# Fitting an antibody to a bacterial nuclear transport factor 2 family protein

An arginine ends the target sequence, just beyond a helix. Its side chain offers both a positively charged tip and a hydrocarbon stem, so it can meet a partner in two quite different ways. The target was a bacterial nuclear transport factor 2 family protein, and the binder was an antibody Fv. Every structure and binding outcome here came from prediction, and nothing was measured.

Target sequence: MPIDPLATWHQLLETRNVAGLDALLAPEAVFHSPVVHTPQVGRPVTKMYLAAAFAVFGNESFRYVRELRGPRDAVLEFELEIEGISVNGVDMIKWNDAGQITEFKVMLRPLKAVNLIHQKMGAMLQAGR

Starting design: VH: QVQLVQSGAEVKKPGASVKVSCKASGYTSDNYILEWVRQAPRQGLEWMGEIFIAFDEIRLNQKFKDRVTMTRDTSTSTVYMELSSLRSEDTAVYYCARDDLPYYPNYWGQGTLVTVSS VL: DIVMTQTPLSLSVTPGQPASISCRSSQSVLRSDGKNALYWYLHKPGQPPQLLIYEASNRASGVPDRFSGSGSGTDFTLKISRVEAEDVGVYYCMQSIEVPDTFGGGTKVEIK

Folding the sequences together gives this model.
């Protein structure tokens, strides 16, 4: 079907469909955390981070507020609120000719949001969930 | 392949502290959990706590309350577990173990005997 | 804390014969993703513990296929289809669904 990875991404995020990430992510996918410096290389670890992000960012206040799209990349700005803390960030996404994501980079502001997300992501990944 | 090497055996008096090190070699990723498990004489295995290295997030068994501290030195790929206010029942072999996410390859250190005697 | 109850406490097995170890948890260890946070370890004399089975039924790398795990929720079984001399040791189940992680009391397997 169509090679629009952003449409697929939006659909998976809306439905929290973790299994669908296997088809969307390229084998060489790399995840860049807003907190951890080291890039996370490979589909399995990228899926793990994105699955945790579905849980941490998944509340009714989440919305994308800006989209800048090129031929093989996009920047999606988002906003949400978690525990009374405003979170503003960007998903910077690249994909290959097959329409599979090769890079997913997240940046966040302000500092309080970075600290909160660090704590929540760490707890989610550590809990064996 | 990952190898975990622990510090040597220690003999301590009640009330003292012990700091056991666990040094990793061969790893290339921070997506792992390093945990501490002990076994007292004639007893089963007991989980003490863990650290998720990528996030520096620590979870502790509340049985130990404030007696257990975990720290790490990223420059030497070493994690430390410190147990304070030692009692005779803390005599045990202390193991570090590493679980690499997402597929759980599992590695164990050789164990460190800590003997607490007056 | 989740209590993990293993039975039997010990087994004496003729080489080549099967063995079966039961583990029951006081609460469900089933995760929201449908996998069980249940693990089996073997602690051989003079060696550190060794992971045999993760998530109830998956063999860890390098573990012979004579080991198999099954069960879900609160009731789990480790089976050894043909016990060999190197299988001697104490077997532990462990849950990681909630802190603190807890082990069963162990099942000692001996050759007879």
């Amino acid at each position: 079907m169509p090679i629009d990875p952003l449409a697929t991404w939006h659909q998976l995020l809306e439905t929290r469909n973790v299994a669908g990430l296997d088809a969307l992510l390229a084998p060489e996918a790399v995840f860049h955390s807003p907190v951890v410096h080291t890039p996370q290389v490979g589909r399995p670890v990228t899926k793990m981070y994105l699955a945790a992000a579905f849980a941490v960012f998944g509340n009714e206040s989440f919305r994308y507020v800006r989209e800048l799209r090129g031929p093989r990349d996009a920047v999606l700005e988002f906003e949400l609120e978690i525990e009374g803390i405003s979170v503003n960030g960007v998903d910077m996404i690249k994909w290959n000719d097959a329409g599979q994501i090769t890079e997913f980079k997240v940046m966040l502001r302000p500092l309080k949001a970075v600290n909160l997300i660090h704590q929540k992501m760490g707890a989610m990944l550590q809990a064996g969930r | 392949q990952v190898q975990l090497v622990q510090s040597g055996a220690e003999v301590k008096k009640p009330g003292a502290s012990v700091k056991v090190s666990c040094k990793a070699s061969g790893y290339t990723s921070d997506n792992y959990i390093l945990e501490w498990v002990r076994q007292a004489p004639r007893q089963g295995l007991e989980w003490m706590g863990e650290i998720f290295i990528a996030f520096d997030e620590i979870r502790l068994n509340q049985k130990f309350k404030d007696r257990v501290t975990m720290t790490r030195d990223t420059s030497t790929s070493t994690v430390y577990m410190e147990l304070s206010s030692l009692r005779s029942e803390d005599t045990a072999v202390y193991y570090c173990a590493r679980d690499d996410l997402p597929y759980y390859p599992n590695y164990w250190g050789q164990g460190t005997l800590v003997t607490v005697s007056s | 804390d989740i209590v993990m109850t293993q039975t039997p406490l010990s087994l004496s097995v003729t080489p080549g014969q099967p063995a079966s170890i039961s583990c029951r948890s006081s609460q469900s260890v089933l995760r929201s993703d449908g996998k069980n946070a249940l693990y089996w370890y073997l602690h051989k004399p003079g060696q550190p513990p060794q992971l045999l089975i993760y998530e109830a039924s998956n063999r860890a790398s390098g573990v012979p296929d004579r080991f198999s795990g099954s069960g879900s929720g609160t009731d789990f079984t480790l089976k050894i289809s043909r016990v060999e001399a190197e299988d001697v040791g104490v077997y532990y189940c462990m849950q990681s669904i909630e802190v603190p992680d807890t082990f069963g009391g162990g099942t000692k397997v001996e050759i007879k």

Binder residues carry H: for the heavy chain or L: for the light chain, while target residues have no prefix. Numbering runs sequentially along each chain. Each round was compared with the working design, the best variant up to that point.

## Round 1: H:Y103N

H:Y103N exchanged an aromatic ring in CDR-H3 for a small amide, and predicted affinity fell. Neither this variant nor the starting design could be placed reliably on the target, so contacts could not explain the fall.

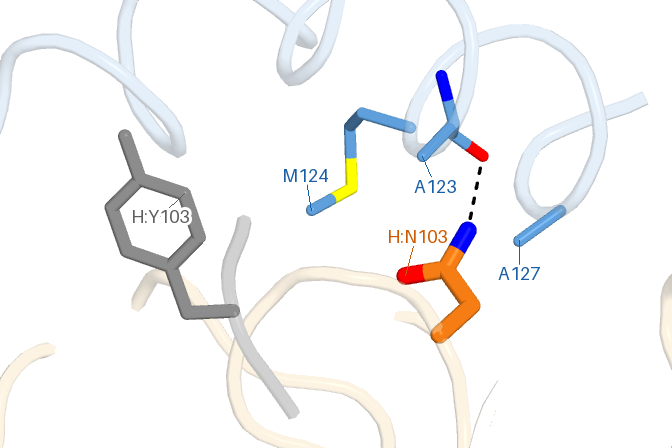
H:Y103N with target A123, M124 and A127 in blue, the old side chain in gray and the new in orange, and the old binder laid onto the new pose. These views use one predicted model apiece and draw its polar contacts as dashes; some don't hold up in repeat predictions, and the text doesn't count them.

## Round 2: H:R59A

With H:R59A in CDR-H2, predicted affinity dropped. The edit removed a positive charge and most of a long side chain, but the binding geometry was uncertain both before and after.

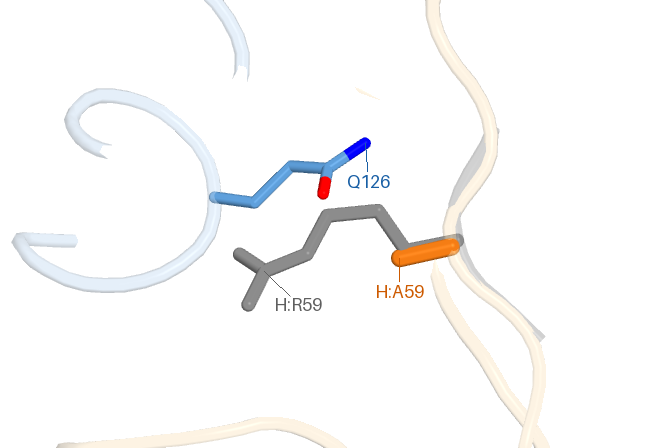
H:R59A with target Q126, the old binder overlaid on the new pose.

## Round 3: H:D30N

H:D30N neutralized an acid in CDR-H1 while keeping its shape, and it lowered predicted affinity. Again, there was no dependable model of the complex to interpret.

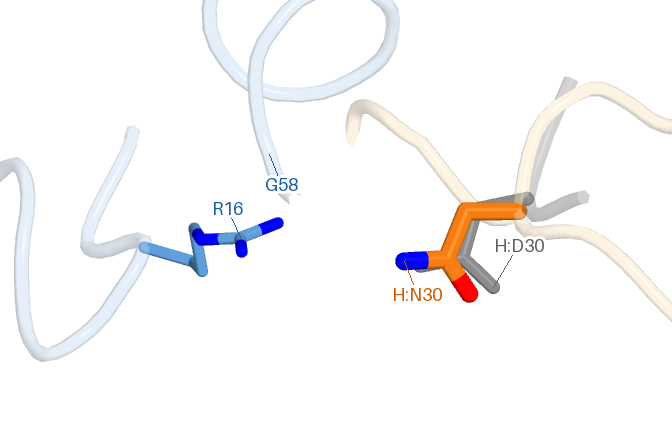
H:D30N with target R16 and G58, the old binder superimposed on the new pose.

## Round 4: H:A54M

H:A54M lengthened a small nonpolar side chain in CDR-H2. Predicted affinity fell, and whether the methionine reached the target remained unclear.

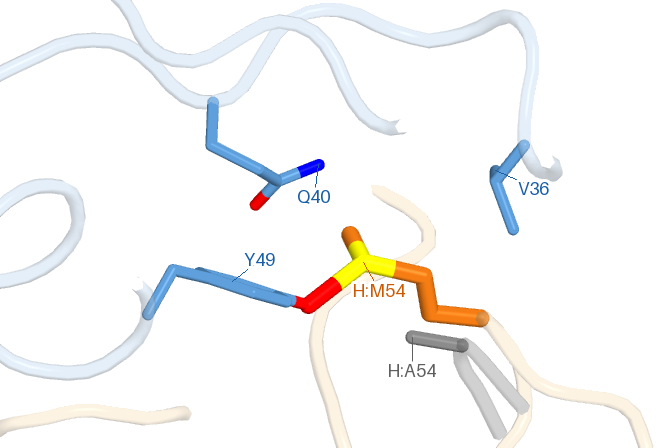
H:A54M with target V36, Q40 and Y49.

## Round 5: H:F52H, H:F55D and H:L101Y

This round combined H:F52H and H:F55D in CDR-H2 with H:L101Y in CDR-H3, and predicted affinity declined. All three made hydrophobic positions more polar, but none was tested alone, and the pose stayed unresolved. The starting sequence remained the working design.

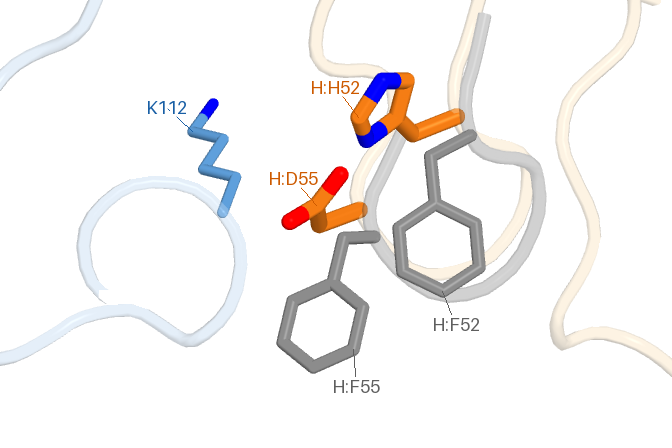
H:F55D and H:F52H with target K112, the old binder laid onto the new pose.

## Round 6: H:E57S

H:E57S replaced a CDR-H2 glutamate with serine, and predicted affinity rose sharply. The previously uncertain complex now had a credible pose, in which H:S57 hydrogen-bonded to target Q126 through both backbone and side chain.

A short hydroxyl side chain may have let the loop approach the glutamine's amide where a longer, charged one could not. That is an inference, since the glutamate's own contacts were unknown. The edit entered the working design.

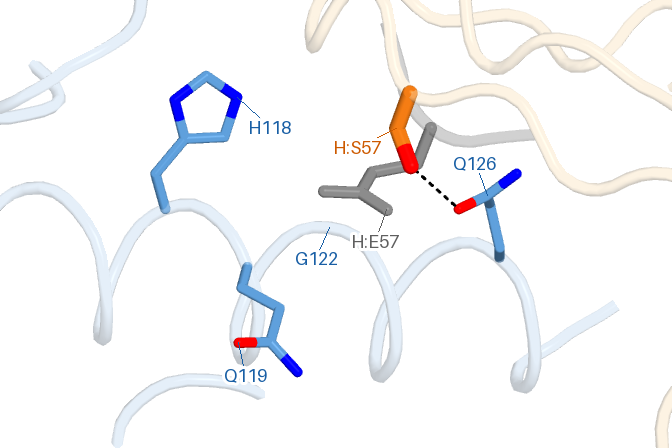
H:E57S with target H118, Q119, G122 and Q126.

## Round 7: H:D99L

After H:D99L in CDR-H3, predicted affinity held about level. The aspartate had formed a salt bridge with the target's terminal arginine, R129, which the leucine only grazed. That bridge apparently gave little net benefit, perhaps because pairing two charges also means stripping water from them. The edit was not kept in this round.

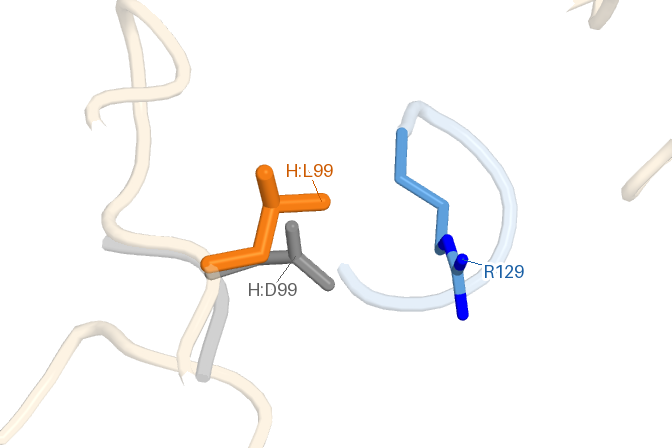
H:D99L with target R129.

## Round 8: H:L101W

H:L101W enlarged a hydrophobic CDR-H3 residue, and predicted affinity fell steeply. The leucine had rested against target M48 and L125, both in helices. With tryptophan, the binder no longer had a reliable placement. A broad, rigid ring was probably too much for the space between those residues, and the leucine stayed.

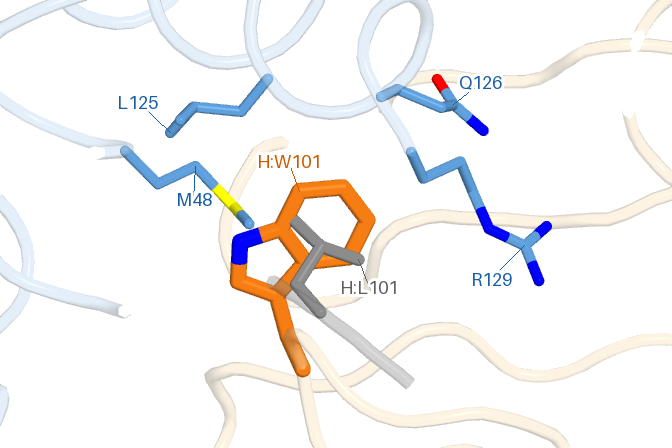
H:L101W with target M48, L125, Q126 and R129.

## Round 9: H:D99L, H:Y104F and H:P105D

Three CDR-H3 edits, H:D99L, H:Y104F and H:P105D, together raised predicted affinity. Position H:99 again traded its salt bridge for a glancing contact with R129. H:Y104 had hydrogen-bonded to the backbone of target L125 and lain against G128 and R129, whereas phenylalanine kept only the R129 contact. Neither residue at H:105 touched the target consistently. Elsewhere, H:F55 gained a contact with target V35.

These contacts did not clearly explain the rise. H:D99L alone had been neutral, which suggested that at least one of the other edits was needed. All three were carried forward.

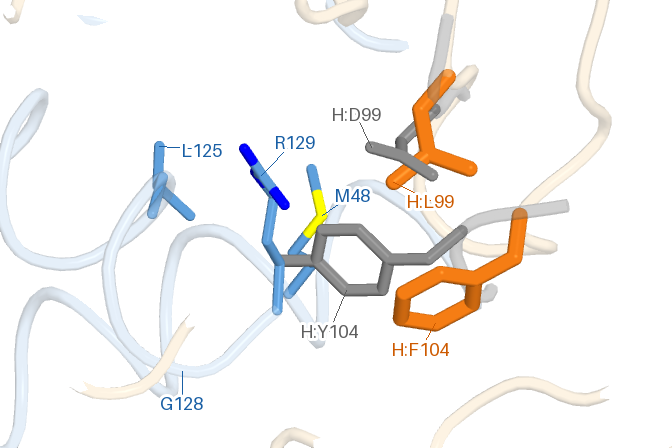
H:Y104F and H:D99L with target M48, L125, G128 and R129.

## Round 10: H:E50L

H:E50L made an acidic CDR-H2 position nonpolar, and predicted affinity fell. The glutamate had made a hydrogen bond to target Q126 and a salt bridge with R129. Leucine scarcely reached either, and the backbone hydrogen bond between H:S57 and Q126 disappeared too. This acid probably mattered because it linked two polar target residues. The working design kept it.

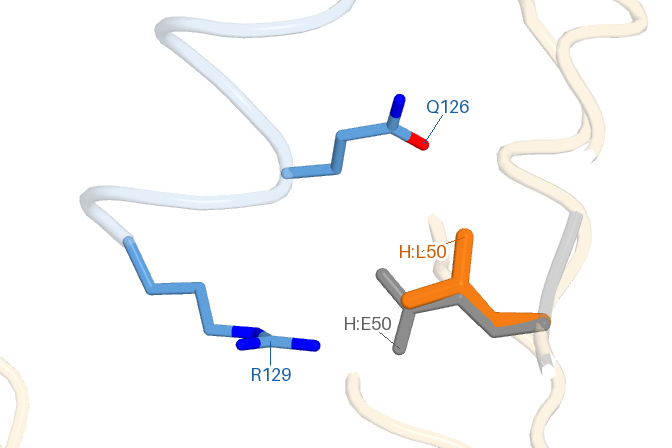
H:E50L with target Q126 and R129.

## Round 11: H:F55T

Shrinking a CDR-H2 side chain with H:F55T lowered predicted affinity. The phenylalanine had nestled among target V35, V36, Y49, H118, M121, G122 and L125, with a backbone hydrogen bond to H118. Threonine touched only G122, presumably leaving this largely hydrophobic pocket unfilled. The edit was discarded.

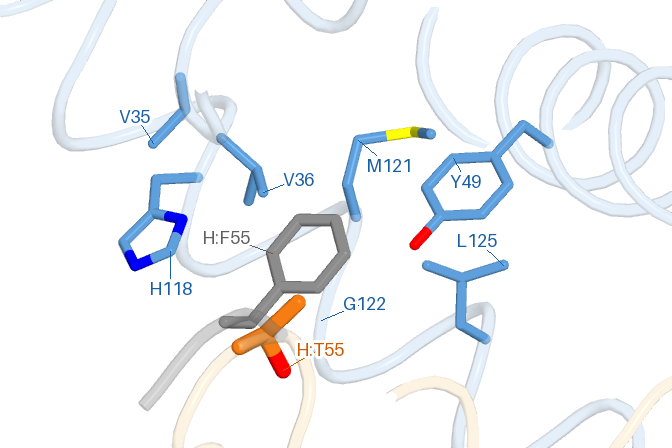
H:F55T with target V35, V36, Y49, H118, M121, G122 and L125.

## Round 12: L:D101P

L:D101P put a proline into CDR-L3, and predicted affinity rose by a large margin. The aspartate had formed a salt bridge with target R129, while the proline made no lasting target contact, so the direct contacts did not account for the gain.

Proline restricts the backbone and may have steadied the loop. Removing an acid may also have eased the crowding of negative charges around an arginine already paired with H:E50. The edit joined the working design.

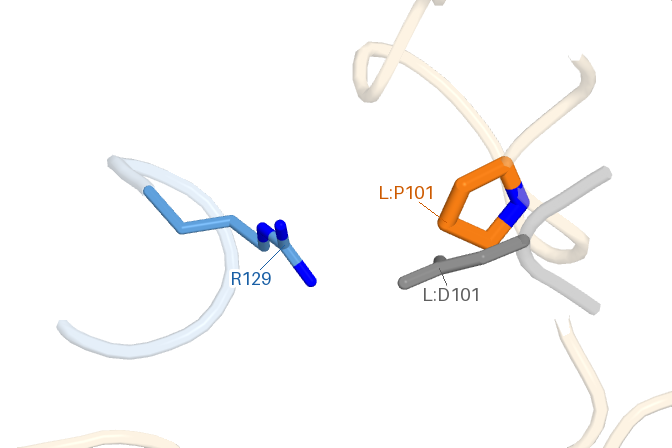
L:D101P with target R129.

## Round 13: H:F52L, H:L99D and L:S96V

When H:F52L in CDR-H2, H:L99D in CDR-H3 and L:S96V in CDR-L3 were combined, predicted affinity fell heavily. Position H:52 kept its contacts with target L125 and Q126 and added G122. Position H:99 went from packing against R129 to forming a salt bridge with it, and L:96 touched R129 before and after.

Elsewhere, H:R59 came close to the like charge of R129, H:N31 lost its packing against target M48 and Y49, and H:F55 lost V35. This suggested a shift across the interface, though no single edit could be blamed. None was retained.

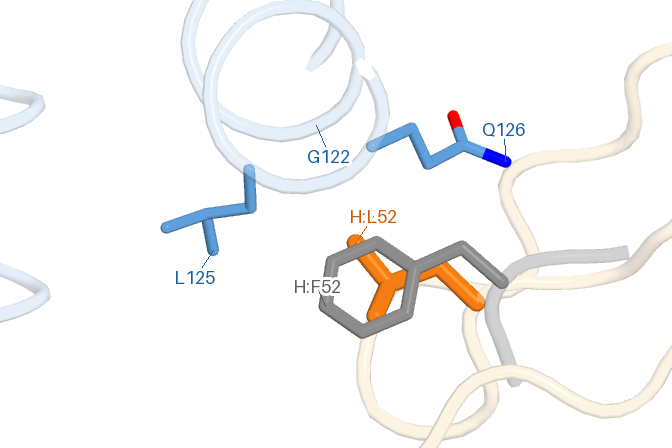
H:F52L with target G122, L125 and Q126.

## Round 14: L:Y39Q

With L:Y39Q in CDR-L1, predicted affinity fell. The tyrosine had lain against target R129 and hydrogen-bonded to its backbone, whereas glutamine only brushed the residue. Glutamine can donate hydrogen bonds too, but it likely lacked the reach and flat surface needed here. The tyrosine stayed.

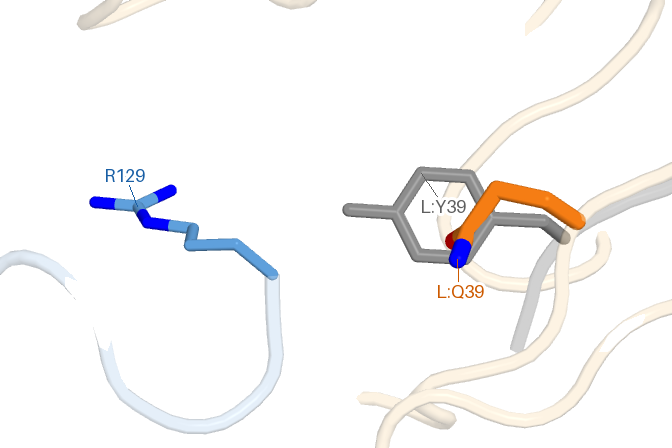
L:Y39Q with target R129.

## The final design

The best design overall came from round 12 and carried H:E57S, H:D99L, H:Y104F, H:P105D and L:D101P. Its predicted affinity was far above that of the start, and its interface was modelled with confidence.

Final design: VH: QVQLVQSGAEVKKPGASVKVSCKASGYTSDNYILEWVRQAPRQGLEWMGEIFIAFDSIRLNQKFKDRVTMTRDTSTSTVYMELSSLRSEDTAVYYCARLDLPYFDNYWGQGTLVTVSS VL: DIVMTQTPLSLSVTPGQPASISCRSSQSVLRSDGKNALYWYLHKPGQPPQLLIYEASNRASGVPDRFSGSGSGTDFTLKISRVEAEDVGVYYCMQSIEVPPTFGGGTKVEIK

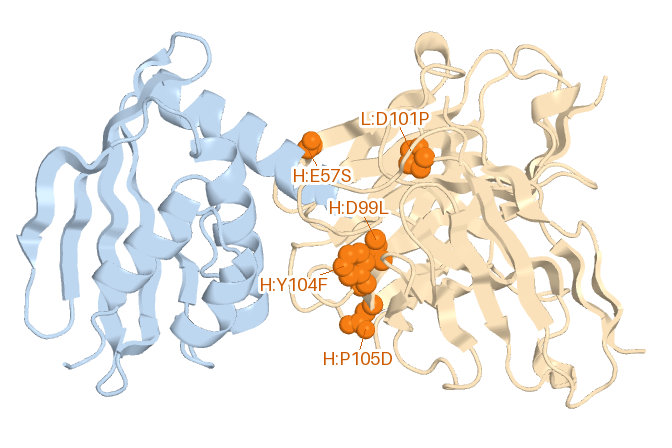
The whole final complex, with the target pale blue, the binder pale orange and side chains that differ from the start as orange spheres.

## What this target wants from a binder

Around target R129, the predictions favored a mixed enclosure. H:E35 and H:E50 supplied salt bridges, H:I33, H:L99, H:F104, L:Y39 and L:S96 supplied packing, and L:R31 and L:Y39 hydrogen-bonded to its backbone. At target Q126, they favored hydrogen bonds from a small serine at H:57 and a glutamate at H:50.

On the hydrophobic surface, they favored an aromatic ring at H:55 and a moderately sized leucine at H:101, against target M48. H:F52 covered L125 and Q126, H:P102 and H:Y103 met P44, and H:N31 hydrogen-bonded to Q40 and Y49, although these contacts were not tested individually in a reliable pose. At L:101, proline was preferred even without a steady contact.

The predictions argued against glutamate at H:57, tryptophan at H:101, a small polar residue at H:55, and giving up either H:E50 or L:Y39. They also gave no reason to crowd more acids around R129: the salt bridge from H:99 was dispensable, and predicted affinity was much higher with proline in place of the one from L:101.